Designing a nanobody against a Chryseobacterium DUF7683 protein

The surface this nanobody covered was a stretch of beta strands and neighbouring loops, rich in acidic side chains and dotted with aromatic ones. It belongs to a DUF7683 domain-containing protein from Chryseobacterium, and the sequence used may be just one domain. Nothing was assayed: all structures and effects on binding came from a model.

Target: MKIVRVIEEFRKEDDYLVKEYILNIDPEKILATLDDLILSDDDYPDEIYDSYFLSKSQLKKLVPFMTEGINPNMDKFIYQLSCYEDNG

Starting nanobody: QVQLQESGGGLEQPGGSLRLSCATSGVLSNIRVLGWYRQAPGKQRELVATFFTTSDANYADFVEGRFTISRDNAKNTVYLQMNGLRPEDTAVYYCHALSRERLMRYNEDYWGQGTQVTVSS

Predicted complex (target, then binder):
């Protein structure tokens, strides 16, 4: 099982997913980096499979783990930490 | 699966108020966004207001502070308080959920049946 972790960029105008930014990060490092992250009740620290809204501060902390650069615009976009399974 | 049921539409005079309700049920833990869209005759469906599950509300520019989205988590219900109604607000209003099962690649959209709001000219 391969988990692809992303920052999702949604357009506020219509909630359209505009872009995904690949993250090279694992659950342990996510929790160490985002020490204010509150997981869903059934999302465990060694999983982190749900989607989580990112504040501007949280987004900036994730930049070192991104495979490409991001120029955030919190006025027009909403950002979430998310993931999906790559089956192949 | 997510099920959405709207209520509260009706006929109003300009300047009047309506409160729309959207009851949510099914697998609610997978919901990422909840909100309201509207569609007037001959027009495309357009966003009115949304909550992301962990963020403040987001509103379309045309709302101009007249509408307020809110939620009651105990009742699994999302509301749209509509004040200062105008004839151009006449439309079918739809509750919308954006959902994704864990580890799935793509989001799924769920829509209610819609509730008619009519503001007399």
């Amino acid at each position: 099982m391969k988990i692809v972790r992303v920052i999702e960029e949604f357009r506020k105008e219509d909630d359209y997913l505009v872009k995904e930014y690949i993250l090279n990060i694992d659950p342990e490092k996510i929790l160490a980096t985002l020490d204010d992250l509150i997981l869903s009740d059934d999302d465990y620290p060694d999983e982190i499979y749900d989607s989580y809204f990112l504040s501007k501060s949280q987004l900036k902390k994730l930049v070192p783990f991104m495979t490409e650069g991001i120029n955030p615009n919190m006025d027009k976009f909403i950002y979430q930490l998310s993931c999906y399974e790559d089956n192949g | 699966q997510v099920q959405l049921q709207e209520s509260g539409g009706g006929l109003e005079q300009p300047g009047g108020s309506l409160r729309l309700s959207c009851a949510t049920s099914g697998v609610l833990s997978n919901i990422r966004v909840l909100g309201w869209y509207r569609q007037a005759p001959g027009k495309q469906r357009e966003l009115v207001a949304t909550f992301f599950t962990t963020s403040d509300a987001n509103y379309a520019d045309f709302v101009e502070g007249r509408f307020t989205i809110s939620r009651d988590n105990a009742k699994n219900t999302v509301y749209l308080q509509m004040n200062g109604l105008r004839p151009e607000d006449t439309a079918v209003y739809y509750c919308h959920a954006l959902s994704r099962e864990r580890l799935m690649r793509y989001n799924e959209d769920y829509w209610g049946q819609g509730t008619q709001v009519t503001v007399s000219s």

Numbering runs sequentially along each chain, without an antibody scheme. A script chose the changes, all in the binder, and each variant was built on and compared with the best design so far.

The first variant, R100E, R102K and R105L in CDR3, came out behind in the prediction. Neither it nor the starting design could be placed reliably on the target, so contacts offered no explanation, though shedding positive charge plausibly suited this acidic surface poorly.

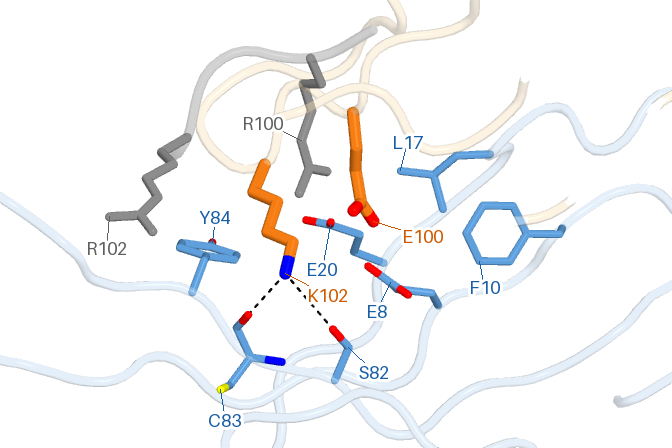
R102K and R100E near target Glu8, Glu20 and Cys83, with the old binder laid onto the new pose (old side chains gray, new ones orange, target residues blue). The close-ups each come from a single predicted structure, whose polar contacts are dashed; a bond that most other predictions lack is treated as absent in the text.

V33I, in CDR1, gave a large predicted gain and was kept. The binder now settled into a defined position, with its Ile33 against target Phe10 and Asp15. Isoleucine's extra carbon probably reached the aromatic ring better than valine could.

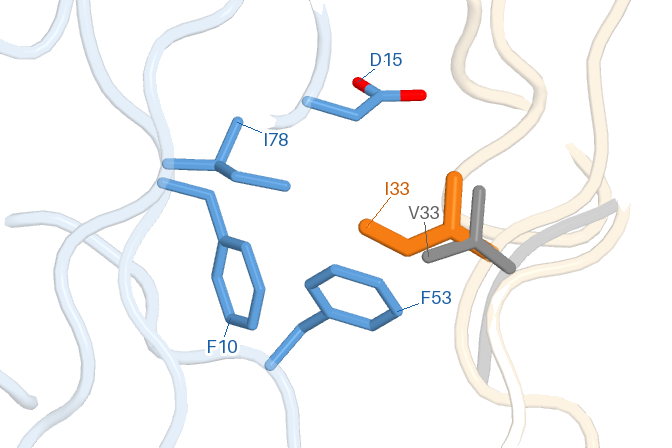
V33I beside target Phe10, Asp15 and Phe53.

With R32K, R100K and E108D, predicted binding improved, and all three were carried forward. Both binder arginines had formed salt bridges with target Glu8, which the lysines gave up. Lys32 only grazed the target, Lys100 kept a hydrogen bond to the target's Cys83 backbone, and position 108 stayed clear. Elsewhere, binder Arg102 gained contact with target Asp50, and Tyr37 replaced Thr50 in bonding to target Asp15. These mixed shifts did not explain the gain.

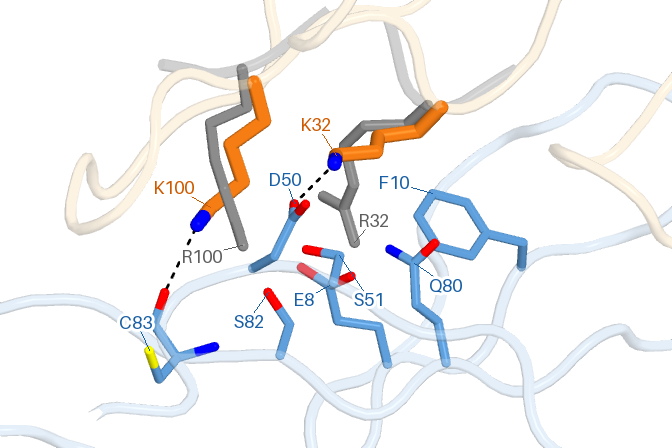
R32K and R100K near target Glu8, Ser51 and Cys83.

K100N was expected to reduce affinity sharply. Binder Lys100 had reached the target's Cys83 backbone, whereas with the shorter, neutral asparagine the model could no longer place the binder with confidence. Length, positive charge or both seemed to matter.

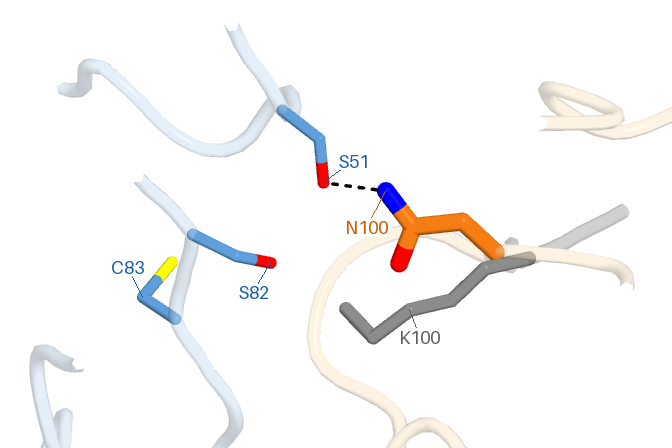
K100N near target Ser82 and Cys83.

Pairing L98M with R102S in CDR3 brought a large predicted loss. Binder Leu98 had rested on target Phe10, while Arg102 had lain along target Asp42, Asp43 and Tyr49 and formed a salt bridge with Asp50. The binding position became uncertain. Serine could hardly span that acidic patch, though the methionine may also have contributed.

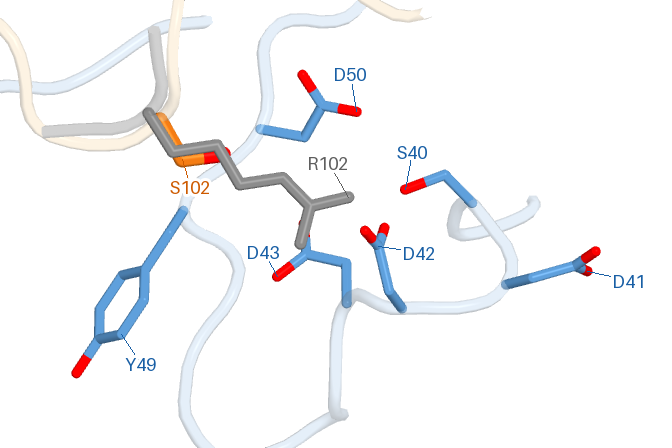
R102S by target Asp42, Asp43, Tyr49 and Asp50.

F52H in CDR2 and N107Y in CDR3 came out ahead in the prediction and were adopted. Binder His52 sat against target Phe53 and Ile78 as phenylalanine had. Asn107 had only brushed target Glu8, Phe10 and Leu17, but tyrosine pressed against them and hydrogen-bonded to Glu8. Its broad ring and hydroxyl offered the likelier explanation, although neither change was tested alone.

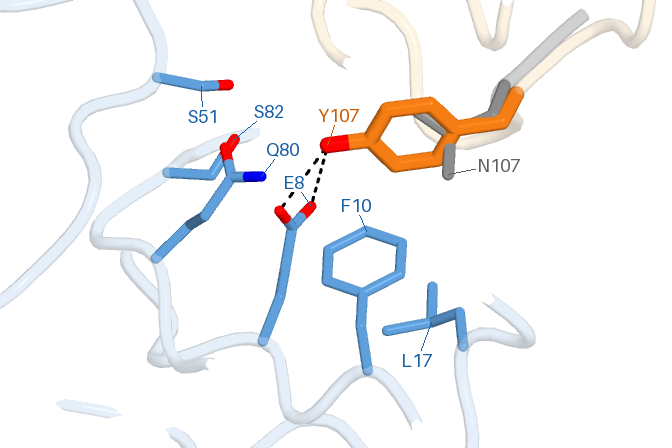
N107Y with target Glu8, Phe10 and Leu17.

Under L103S and Y107G, predicted binding fell steeply. Binder Leu103 had leaned on target Tyr49 while its backbone paired with that of Glu85. Shrinking it and deleting the Tyr107 ring removed much nonpolar surface, which may be why no dependable placement remained.

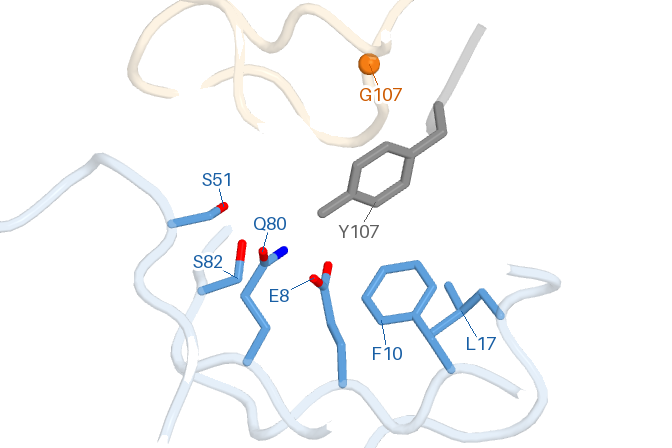
Y107G beside target Glu8, Phe10 and Leu17.

D56G in CDR2 with M104R in CDR3 produced a predicted loss. The binder's Asp56 had lightly touched target Phe53 and glycine did not, while position 104 skimmed target Cys83 and Tyr84 either way. Such faint contacts explained little.

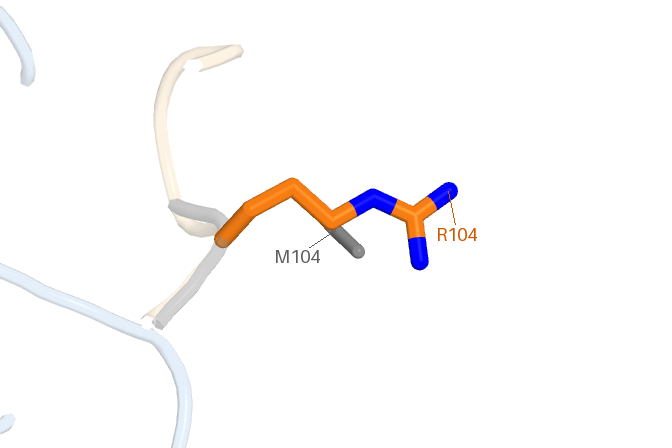
M104R, with no target residue close enough to draw.

The combination of L98I, L103V and Y107I finished far behind in the prediction. The old side chains had covered target Phe10, Tyr49 and Leu17, and without them the binder had no clear position. All the replacements were hydrophobic but branched near the backbone, suggesting that shape, or the tyrosine hydroxyl, mattered beyond greasiness.

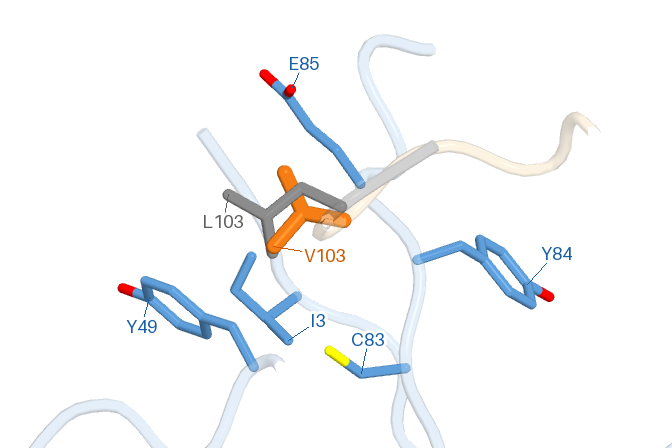
L103V near target Ile3, Tyr49 and Glu85.

N30S in CDR1 and T53G in CDR2 were expected to enhance affinity and joined the best design so far. Binder position 30 made no lasting contact, and position 53 traded a glancing touch on target Ser51 for one on Phe53. However, binder Ile33 now also reached target Phe53, framework Leu47 moved from target Glu13 to Asp15, and Thr50 regained its hydrogen bond to Asp15. Smaller residues may have let their neighbours settle closer.

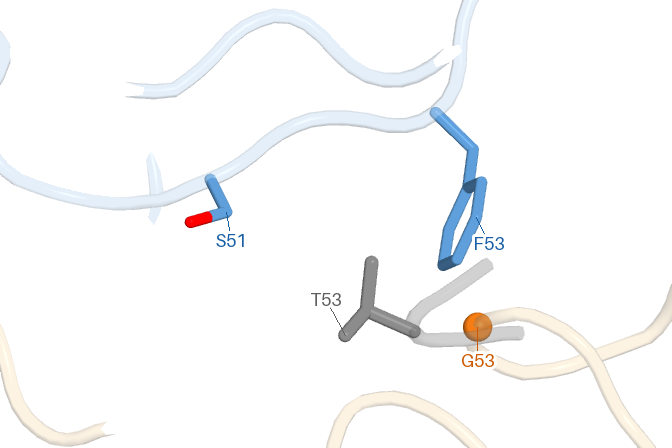
T53G next to target Ser51 and Phe53.

A large predicted loss followed K100T, R102K and L103D. Binder Thr100 and Lys102 lost hold of the target, and Asp103 sat near the like charge of target Asp86. The whole binder shifted, and its Lys32 lost a salt bridge it had by then formed with target Asp50. Keeping a positive charge at 102 was not enough in this company.

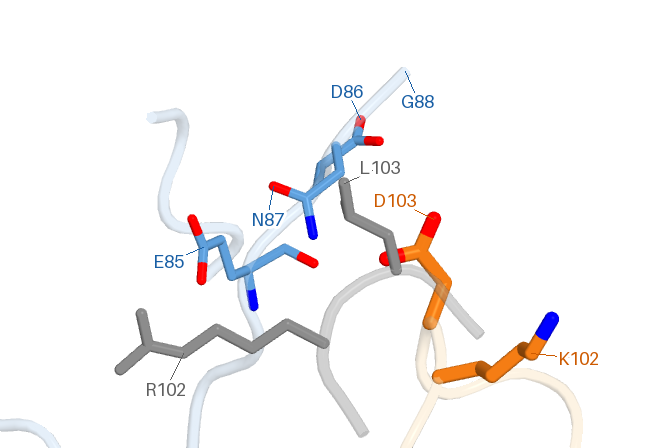
R102K and L103D with target Glu85 and Asp86, the old binder laid onto the new pose.

Reverting CDR1 positions with K32R and I33V strongly reduced predicted binding. Binder Arg32 kept the salt bridge to target Asp50 but left Ser51, and Val33 lost target Phe10 and Phe53, scarcely reaching Asp15. Given the earlier effect of V33I alone, valine was the likelier cause.

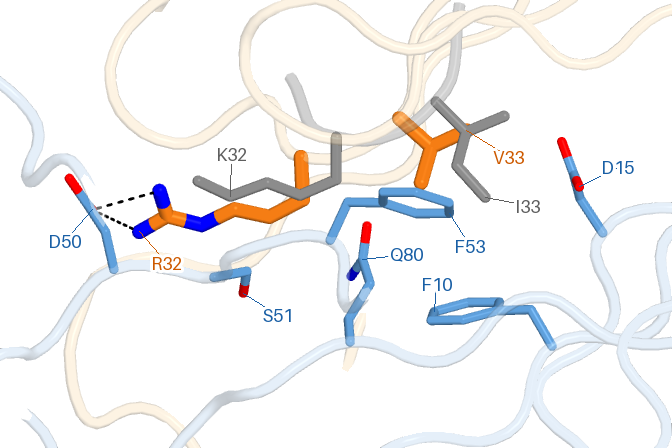
K32R and I33V among target Phe10, Asp15, Asp50 and Phe53.

K32S with R105Y was also expected to reduce affinity greatly. Binder Ser32 no longer reached target Asp50 or Ser51. Tyr105 lay against target Glu20 and Tyr84 but could not reproduce arginine's salt bridge to Glu20. Both changes removed a charge partner for an acidic residue, so their effects could not be separated.

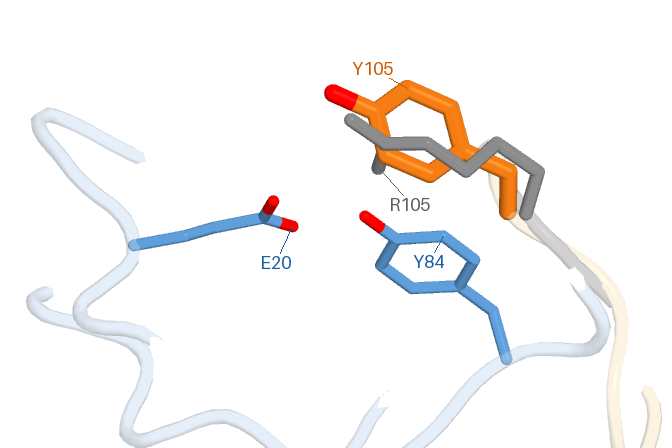
R105Y with target Glu20 and Tyr84.

For I33V plus L103G, the predicted loss was large. Binder Val33 again missed target Phe10 and Phe53. Gly103 preserved the backbone hydrogen bond to target Glu85 but had no side chain to cover Tyr49. A new salt bridge from binder Lys100 to target Glu8 apparently could not make up for the lost packing.

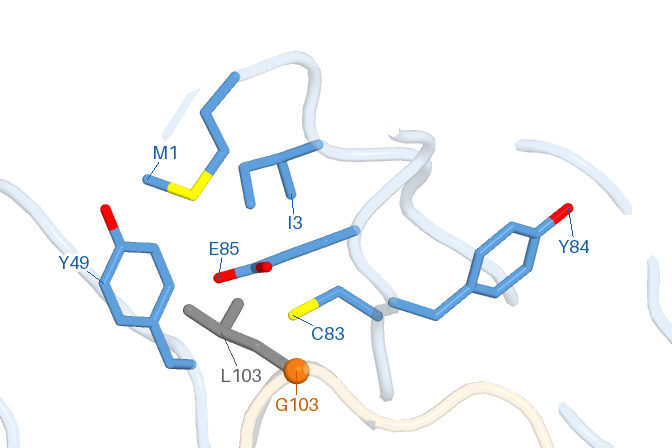
L103G near target Tyr49 and Glu85.

K32R, H52F and M104R left predicted binding essentially unchanged and were not kept. Binder Arg32 matched lysine's contacts, and position 104 remained peripheral. Phe52 still met target Phe53 and Ile78 but lacked the hydrogen bond that His52 had by then made to Asp15. Binder Thr50 also released target Asp15, while Tyr37 bonded to it, perhaps compensating.

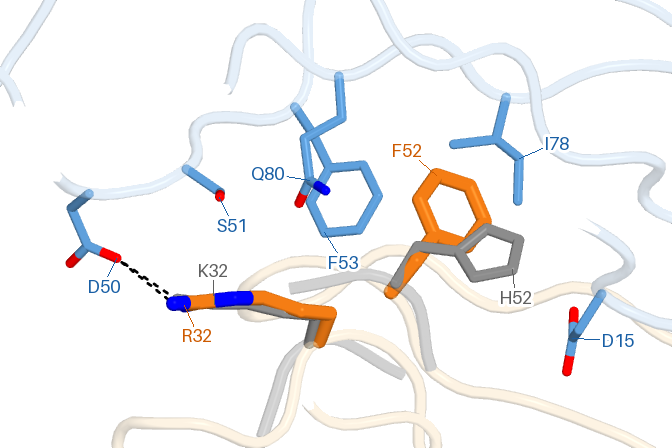
H52F and K32R near target Asp15, Asp50, Phe53 and Ile78.

On its own, L103E came out behind in the prediction. Binder Glu103 retained both the contact with target Tyr49 and the backbone bond to Glu85, but put a negative charge close to Glu85. Repulsion was the natural inference.

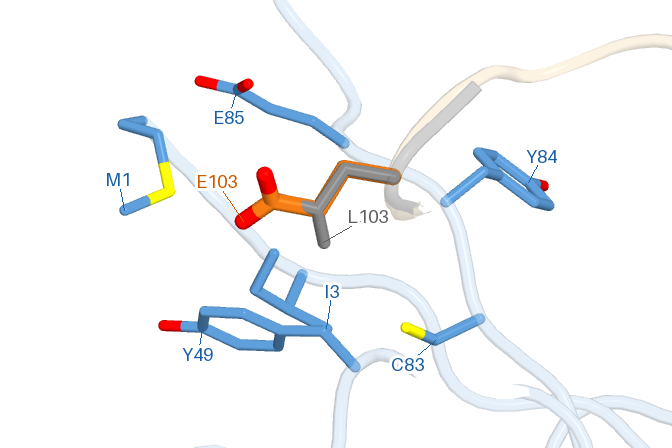
L103E beside target Tyr49 and Glu85.

Predicted binding was reduced by S55D, M104P and D109E. Binder positions 55 and 109 stayed off the target, and Pro104 just brushed target Tyr84. Elsewhere, binder Leu47 and His52 loosened from target Asp15, and Lys100 lost its hydrogen bond to target Ser82. Proline may have strained CDR3, but the cause remained unclear.

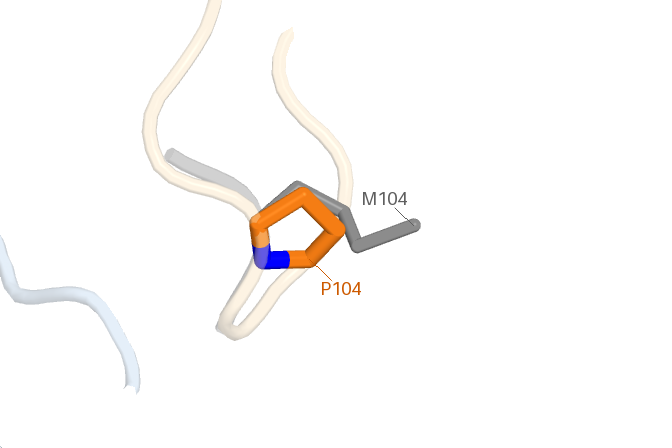
M104P, with no target residue near enough to show.

R102T with Y107N fell well behind in the prediction. Binder Thr102 touched only target Tyr49, giving up arginine's salt bridge to Asp50 and hydrogen bonds to the Asp41 and Asp42 backbone. Asn107 lost tyrosine's packing and its bonds to target Glu8 and Gln80. Both shorter side chains seemed unable to reach their partners.

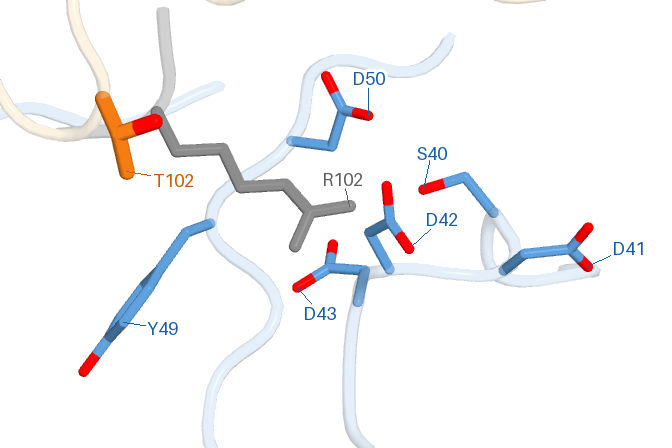
R102T by target Asp41, Asp42, Tyr49 and Asp50.

The best design overall was the one completed by N30S and T53G, which also carried R32K, V33I, F52H, R100K, N107Y and E108D. It came out far ahead of the start in the prediction, with a confidently modelled interface.

Final nanobody: QVQLQESGGGLEQPGGSLRLSCATSGVLSSIKILGWYRQAPGKQRELVATFHGTSDANYADFVEGRFTISRDNAKNTVYLQMNGLRPEDTAVYYCHALSKERLMRYYDDYWGQGTQVTVSS

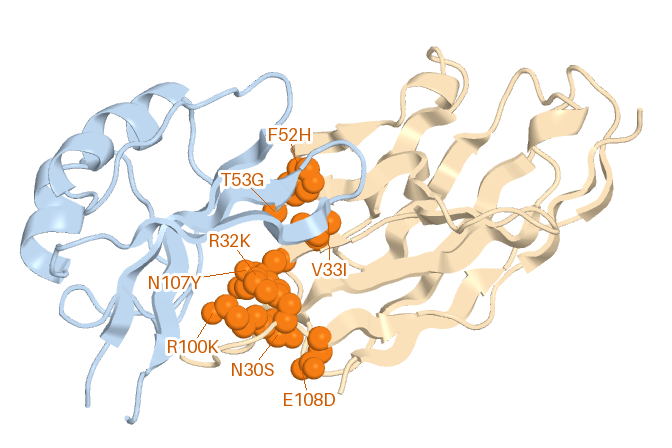
The final complex, with the target pale blue, the binder pale orange and side chains that differ from the start as orange spheres.

For this target, the predictions favored nonpolar contacts surrounded by long, positive side chains. Binder Ile33, Leu98 and Tyr107 gathered around target Phe10, with the tyrosine also hydrogen-bonding to Glu8 and Gln80. Binder Leu103 covered target Tyr49, and an aromatic ring at 52, histidine or phenylalanine, met target Phe53 and Ile78. Binder Tyr37, Leu47, Thr50 and Asn58 held the target loop from Lys12 to Asp15.

The favored charges were lysine or arginine at binder position 32 and arginine at 102, both facing target Asp50, with lysine at 100 by the target's Cys83 backbone and arginine at 105 for target Glu20. Single changes gave the clearest predicted warnings: avoid valine at binder position 33, asparagine at 100 and glutamate at 103. Combined changes also argued, less directly, against shortening 32, 102, 103 or 107, or removing the charge at 105.